Substitutions in a nanobody against a Cytophagales phage tail protein

An aspartate on a short helix, flanked by a leucine and a methionine, is the most distinctive residue of the site examined here on a phage tail protein from Cytophagales. The binder is a nanobody, and residues are numbered sequentially along each chain, not by an antibody scheme. Every structure and outcome below is computed, and none comes from an assay.

Target: MAEYNVNNIEVSMFGESPFYGIREMTYDMEQEKTHVHVVGQSNPYSTQYSNKKFTGKITIIHSEFVKKIQAKIPKGLSVLDMAPFDISIVYLADATNLQTTDKWTGVEVTKTAKKFAAGDGVEAIEMEVIMLNVQEGV

Starting nanobody: EVQLQESGGGLVQAGGSLRLSCAASGSVSGIYRMGWYRQAPGKQREVVAVIRKRGTTVYVDSVKGRFTISRDNAKNTVYLQMNSLKPEDTAVYYCNVLSERGSLYFEWGKGTLVTVSS

The two are predicted to dock like this:
Amino acid sequence: MAEYNVNNIEVSMFGESPFYGIREMTYDMEQEKTHVHVVGQSNPYSTQYSNKKFTGKITIIHSEFVKKIQAKIPKGLSVLDMAPFDISIVYLADATNLQTTDKWTGVEVTKTAKKFAAGDGVEAIEMEVIMLNVQEGV
Amino acid sequence: EVQLQESGGGLVQAGGSLRLSCAASGSVSGIYRMGWYRQAPGKQREVVAVIRKRGTTVYVDSVKGRFTISRDNAKNTVYLQMNSLKPEDTAVYYCNVLSERGSLYFEWGKGTLVTVSS
């Protein structure tokens, strides 16, 4: 069974290096803009950029989620109650044999959804996340 | 946007008590869960206790029987009563809310320091 998705990556999180059973990982970055009233007699409006917002999705085979993540959560709590954690993603080299690493820092799970793939019958769980930062190529 | 204000931290001798408060303001409708987390120097932040919208409380094992989380829904305030404090309870304590407004999002307070001396 292939342990990586089509991107040939190795993911480290929750004390696992690599974390096996990941079906999908993606992230997006957004930046909000706001108009700020400038005190005084000048033009009262300007555009101010808020902090960048990073969101992502991580889809994991359900049995691996139970064994590697849920088992580490105190009884009565869920993954939505976890303190922030970090993820390291190592992109394995292509023909140039160049390896790069991304880090997702301050990751928090905001939503879980069970998914059931009719083709293979393997249940998966999708975690939607938000994170403080993404460091690419480190 | 929700803003969180923690208070009640300070220095206390072992065996003593403190009560932490966290008042939520701003867009407070839809707060789903409130909680207390802590981070000791050189350690990762960890959950201490949570209280859900319907009043269900959950505690990490190390504080059960000593700490009590409660909330005042009218004031959107969560409390942590900390009794029988030990030096290992020394940490910055952070308030957190999980709220829903179209989607789920987290808000964190700036933290309040609790120091327990022996």

Design 1. The nanobody receives V50→K and V58→L in CDR2, with N96→Y and F106→V in CDR3. The starting design, our first running best, cannot be placed reliably on the target, so the old residues have no known partners. Of the two, the running best and this variant, the better predicted binder is the running best. The variant's position is also uncertain, so contacts offer no explanation.

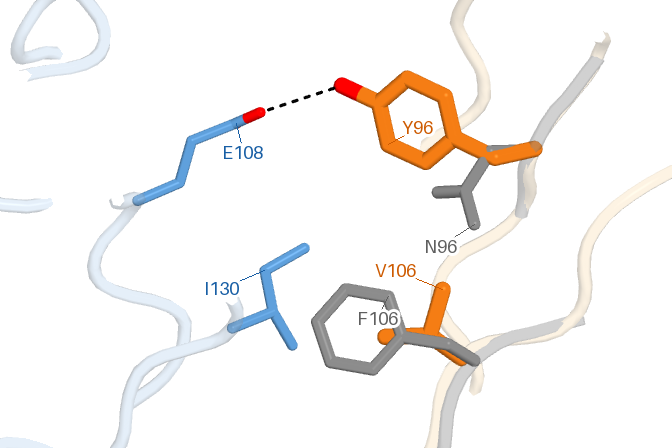
F106→V and N96→Y near target E108 and I130, with the old binder overlaid on the new pose, old side chains in gray, new ones in orange and target residues in blue. In every panel, a dashed line is a polar contact in that particular model; only those that persist from model to model count as bonds in the text.

Design 2. V58→Y replaces a small branched CDR2 side chain, whose contacts are unknown, with an aromatic ring. The short version: likely worse binding. No dependable pose emerges to show why, and the valine stays.

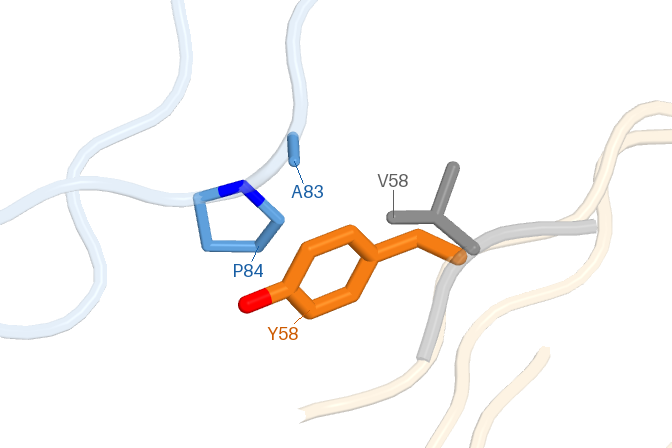
V58→Y near target A83 and P84, with the old binder overlaid on the new pose.

Design 3. R33→K in CDR1 joins V50→G in CDR2 and L98→G and F106→M in CDR3, all at positions without assignable contacts. In their presence, predicted binding appears diminished. The complex remains ill defined. Glycines remove hydrophobic surface and loosen the backbone, but the loss cannot be traced to any one substitution.

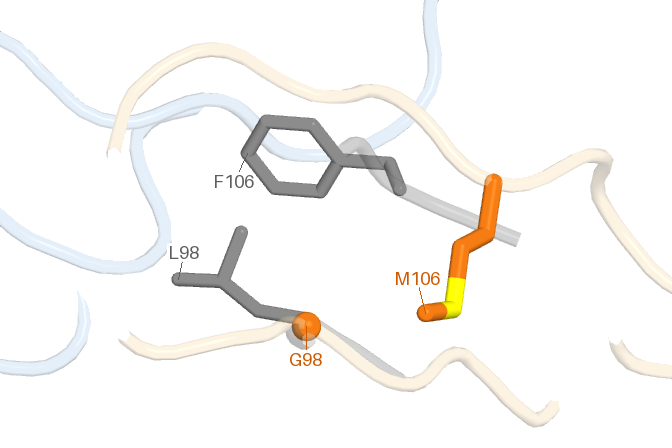
F106→M and L98→G, with the old binder overlaid on the new pose and no target residue close enough to draw.

Design 4. V50→M and V58→K alter CDR2, while L98→I and F106→H alter CDR3, again with no known contacts to lose. Binding-wise, the variant is predicted to be impaired. It finds no convincing position on the target either, and the set is dropped without a structural explanation.

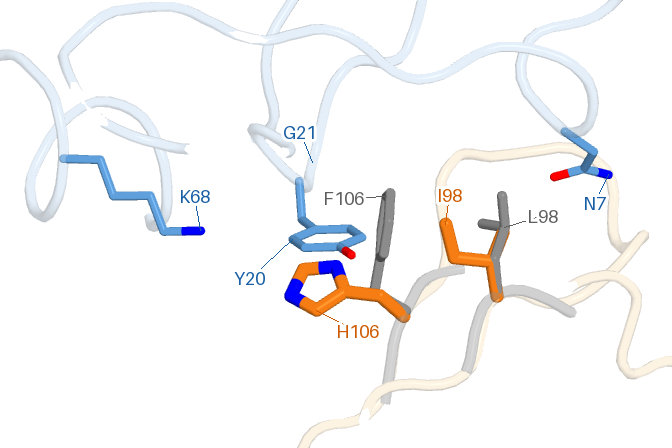
F106→H and L98→I with target N7, Y20, G21 and K68, the old binder overlaid on the new pose.

Design 5. R33→V exchanges a long, positive CDR1 side chain, as yet without an identified partner, for a short hydrophobic one. Between this variant and the running best, the prediction favors the running best. The charge may matter, although without a trustworthy pose that is only a guess.

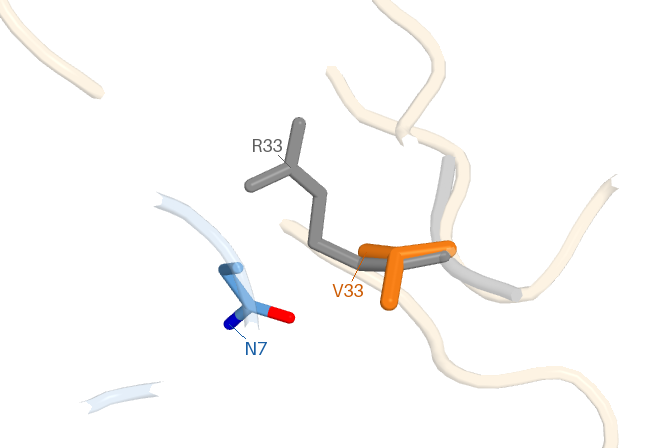
R33→V near target N7, with the old binder overlaid on the new pose.

Design 6. V50→A and V58→T in CDR2 accompany L104→I and F106→L in CDR3. What the old residues touch is unknown. The short version for this set: likely worse binding. These fairly conservative exchanges leave the placement unresolved, and none is kept.

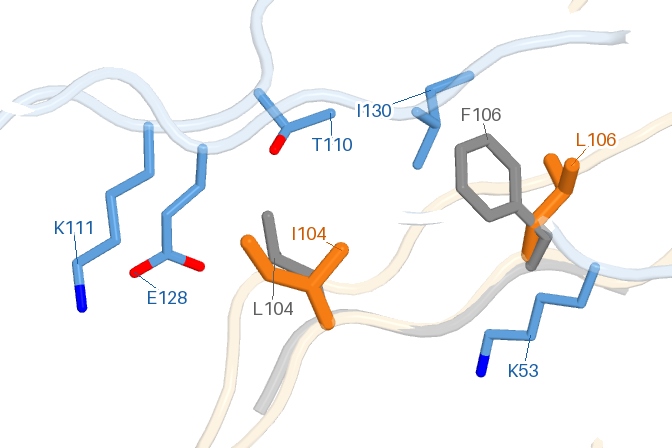
F106→L and L104→I near target K53, T110, K111, E128 and I130, with the old binder overlaid on the new pose.

Design 7. R33→K, now on its own, keeps the positive charge at a CDR1 position whose contacts are still undefined. In the presence of lysine, modelled binding appears diminished. The pose stays uncertain. Since both valine and lysine fall short, the position may need arginine's flat guanidinium group, which can donate several hydrogen bonds at once, more than it needs charge alone.

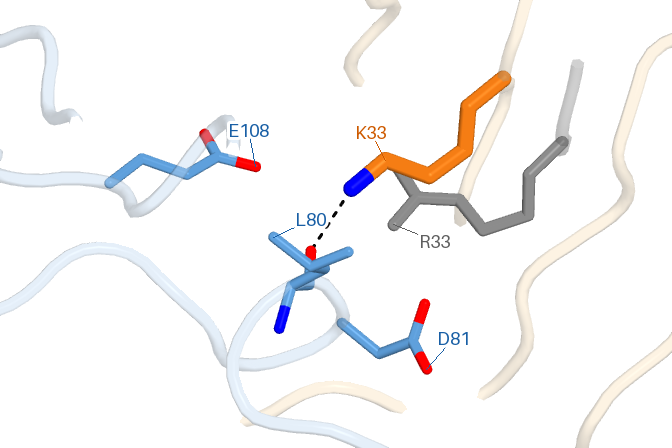
R33→K with target L80, D81 and E108.

Design 8. L104→P puts proline into CDR3 in place of a leucine with no established contacts. Binding-wise, the variant is predicted to be greatly improved, and it becomes the running best. The nanobody now has a credible pose, in which P104 just grazes target T110 and I130. So little contact hardly explains the gain. Proline's ring restricts the backbone, and it may hold CDR3 in a shape that suits the site.

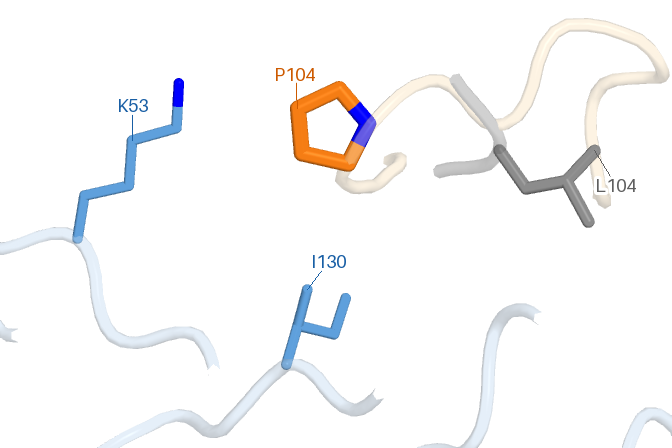
L104→P near target K53 and I130, with the old binder overlaid on the new pose.

Design 9. N96→Y enlarges a residue at the base of CDR3 that lightly touches target E108. Of the two, the better predicted binder is the running best, by a wide margin. The variant can no longer be placed with confidence. A tyrosine ring may be too bulky for the space beside E108, which would also fit its appearance in design 1.

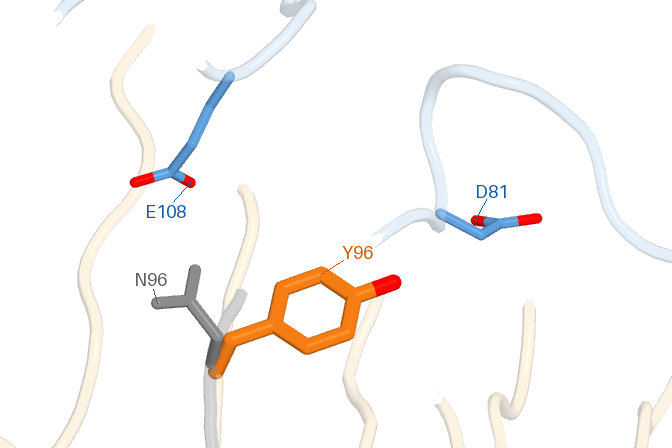
N96→Y near target D81 and E108, with the variant overlaid on the earlier pose.

Design 10. R52→Y changes a CDR2 arginine that forms a salt bridge with target D81 and a hydrogen bond to the backbone of target G76. The short version: likely much worse binding. The defined pose disappears. Tyrosine has no positive charge to pair with the aspartate, so it probably cannot tie the target's helix and the preceding loop to CDR2 as arginine does.

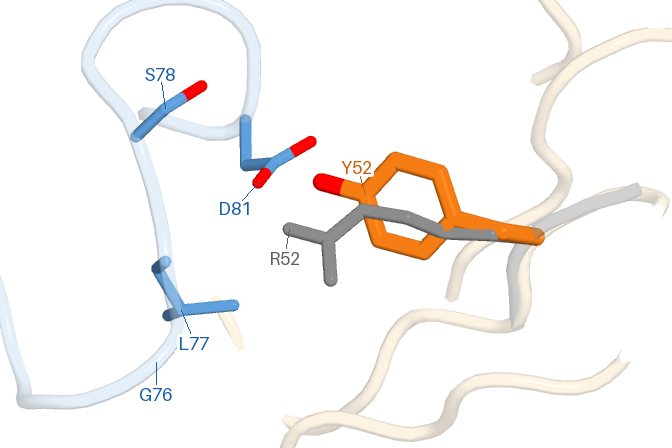
R52→Y with target G76, L77, S78 and D81, the variant overlaid on the earlier pose.

Design 11. S103→R lengthens a CDR3 residue that has no consistent contact with the target. In its presence, predicted binding appears essentially unaffected, and the serine stays. The arginine does form a salt bridge with target E108 and rests against T110. The cost of immobilizing and partly desolvating a flexible, charged side chain may cancel that benefit, so a new contact need not mean a better design.

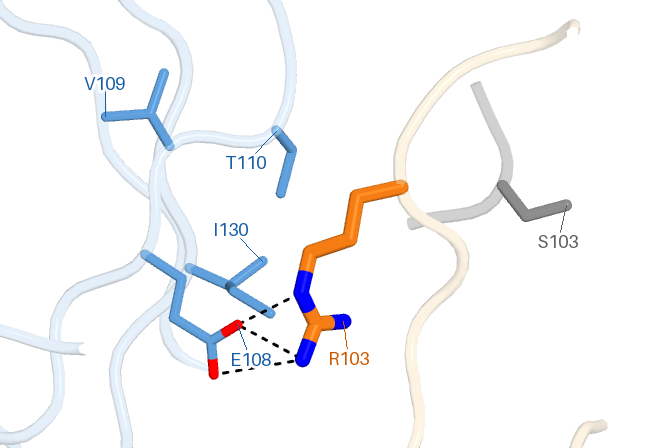
S103→R with target E108, V109, T110 and I130, the old binder overlaid on the new pose.

Design 12. V58→G in CDR2 comes with R101→G, Y105→S and F106→S in CDR3. V58 lies against target G76 and L77, and Y105 against I130, while R101 and F106 make no lasting contact. Binding-wise, the variant is predicted to be improved, and all four substitutions enter the running best. S106 gains a hydrogen bond to target E108. G58 only brushes G76 and L77, G101 and S105 have no stable partner, and the nanobody's V60 loses its contact with target P74. A hydroxyl suits the glutamate better than a phenyl ring does, and smaller side chains may let CDR3 settle, but no substitution can be credited individually.

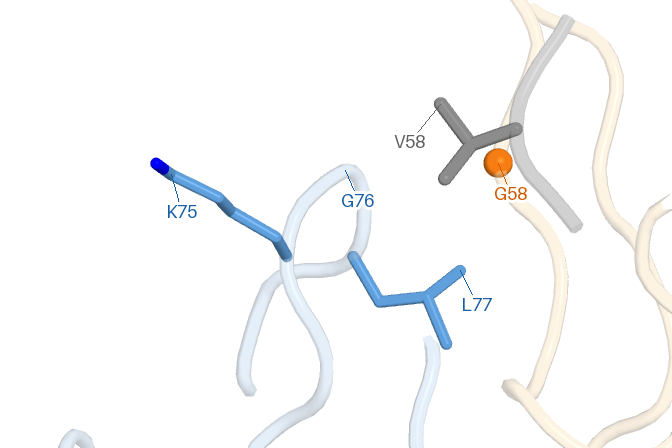
V58→G with target K75, G76 and L77.

Design 13. R52→Y is applied to the updated running best, where the arginine still pairs with target D81 and bonds to the G76 backbone. Of the two, the running best is predicted to be the far better binder. Once more the variant lacks a reliable pose. The same result in two backgrounds strengthens the inference that this arginine anchors the interface.

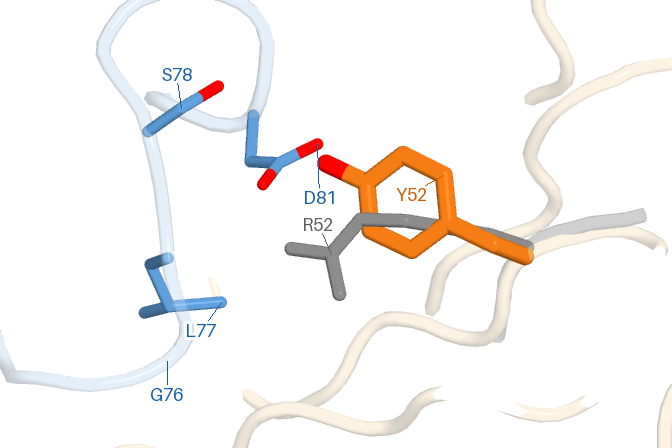
R52→Y beside target G76, L77, S78 and D81, with the variant overlaid on the earlier pose.

Design 14. R33→W, G58→N, P104→Y and S106→D span all three CDRs. R33 lies against target D81, forms a salt bridge with it and hydrogen-bonds to the L80 backbone. G58 skims G76 and L77, P104 now sits against T110 and K111, and S106 bonds to E108. The short version: likely much worse binding. No firm placement survives. Tryptophan cannot make the salt bridge, tyrosine lifts proline's constraint, and aspartate would bring negative charge toward E108. Any of these could contribute, and their effects cannot be separated.

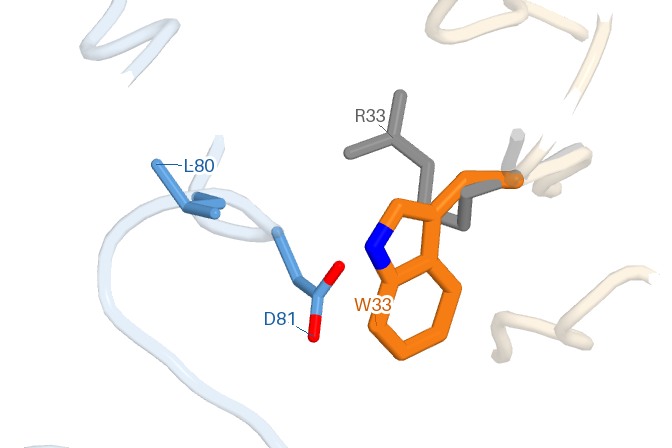
R33→W near target L80 and D81, with the variant overlaid on the earlier pose.

Design 15. G58→K and Y59→A in CDR2 are combined with L98→F and P104→T in CDR3. G58 lightly touches target G76 and L77, and Y59 grazes P74, K75 and L77. L98 rests on T110, and P104 on T110 and K111. In the presence of these substitutions, predicted binding appears sharply diminished. A pose persists, with K58 against L77, A59 just reaching it, and F98 and T104 both on T110. Elsewhere, the nanobody's V60 regains target P74, but its Y37 stops packing against D81, its V50 leaves L77, and its R52 loses the bond to G76. These losses at unchanged residues suggest that the whole nanobody shifts, though the responsible substitution is unknown.

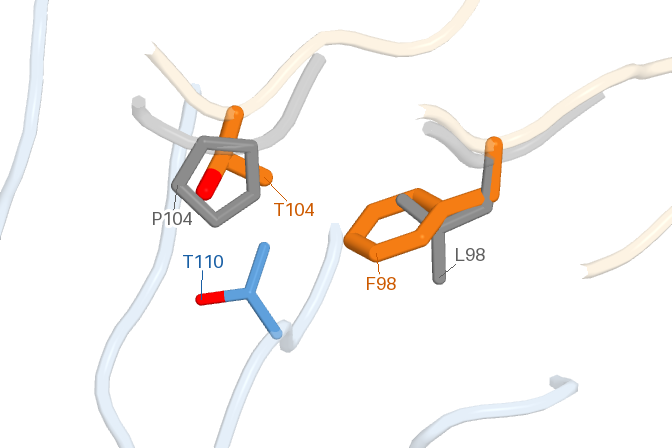
P104→T and L98→F near target T110, with the old binder overlaid on the new pose.

The best design overall is design 12, which carries V58→G, R101→G, L104→P, Y105→S and F106→S. It is predicted to bind far better than the starting nanobody, and its modelled interface is moderately confident.

Final nanobody: EVQLQESGGGLVQAGGSLRLSCAASGSVSGIYRMGWYRQAPGKQREVVAVIRKRGTTGYVDSVKGRFTISRDNAKNTVYLQMNSLKPEDTAVYYCNVLSEGGSPSSEWGKGTLVTVSS

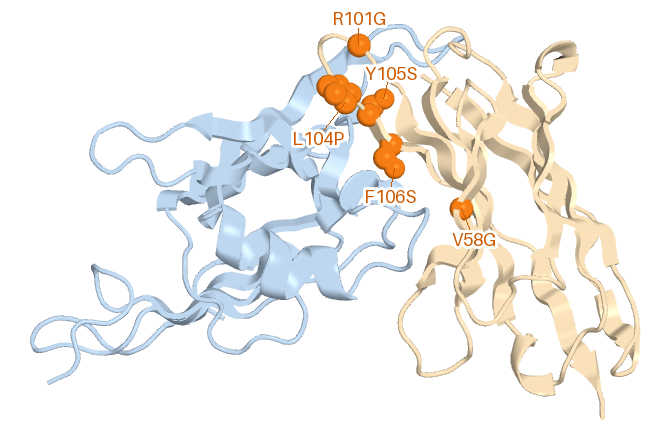
The whole final complex, with the target in pale blue, the binder in pale orange and side chains that differ from the start as orange spheres.

The predictions favor a binder that surrounds target D81. The nanobody's R33 and R52 both form salt bridges with it and bond to the target backbone, at L80 and G76 respectively, while framework Y37 packs against D81 and bonds to its backbone. Around this polar center, the nanobody's V47 and V50 cover target L77, V47 also meets M82, and Y37 and R45 lie against A83. These packing contacts suggest keeping compact hydrophobic residues at 47 and 50, though no design tests them singly.

On the target's strands, the predictions favor neutral hydrogen-bond donors for E108, supplied by the nanobody's S106 and W108, the latter also resting on target P84. Nonpolar side chains at 98 and 104 cover target T110, and proline at 104 is the only substitution that improves predicted binding by itself. Small residues at 58, 101, 105 and 106 are favored as a group. The predictions argue against replacing either R33 or R52, putting a bulky ring at 96, or giving up P104, and they show no clear gain from an extra salt bridge at 103.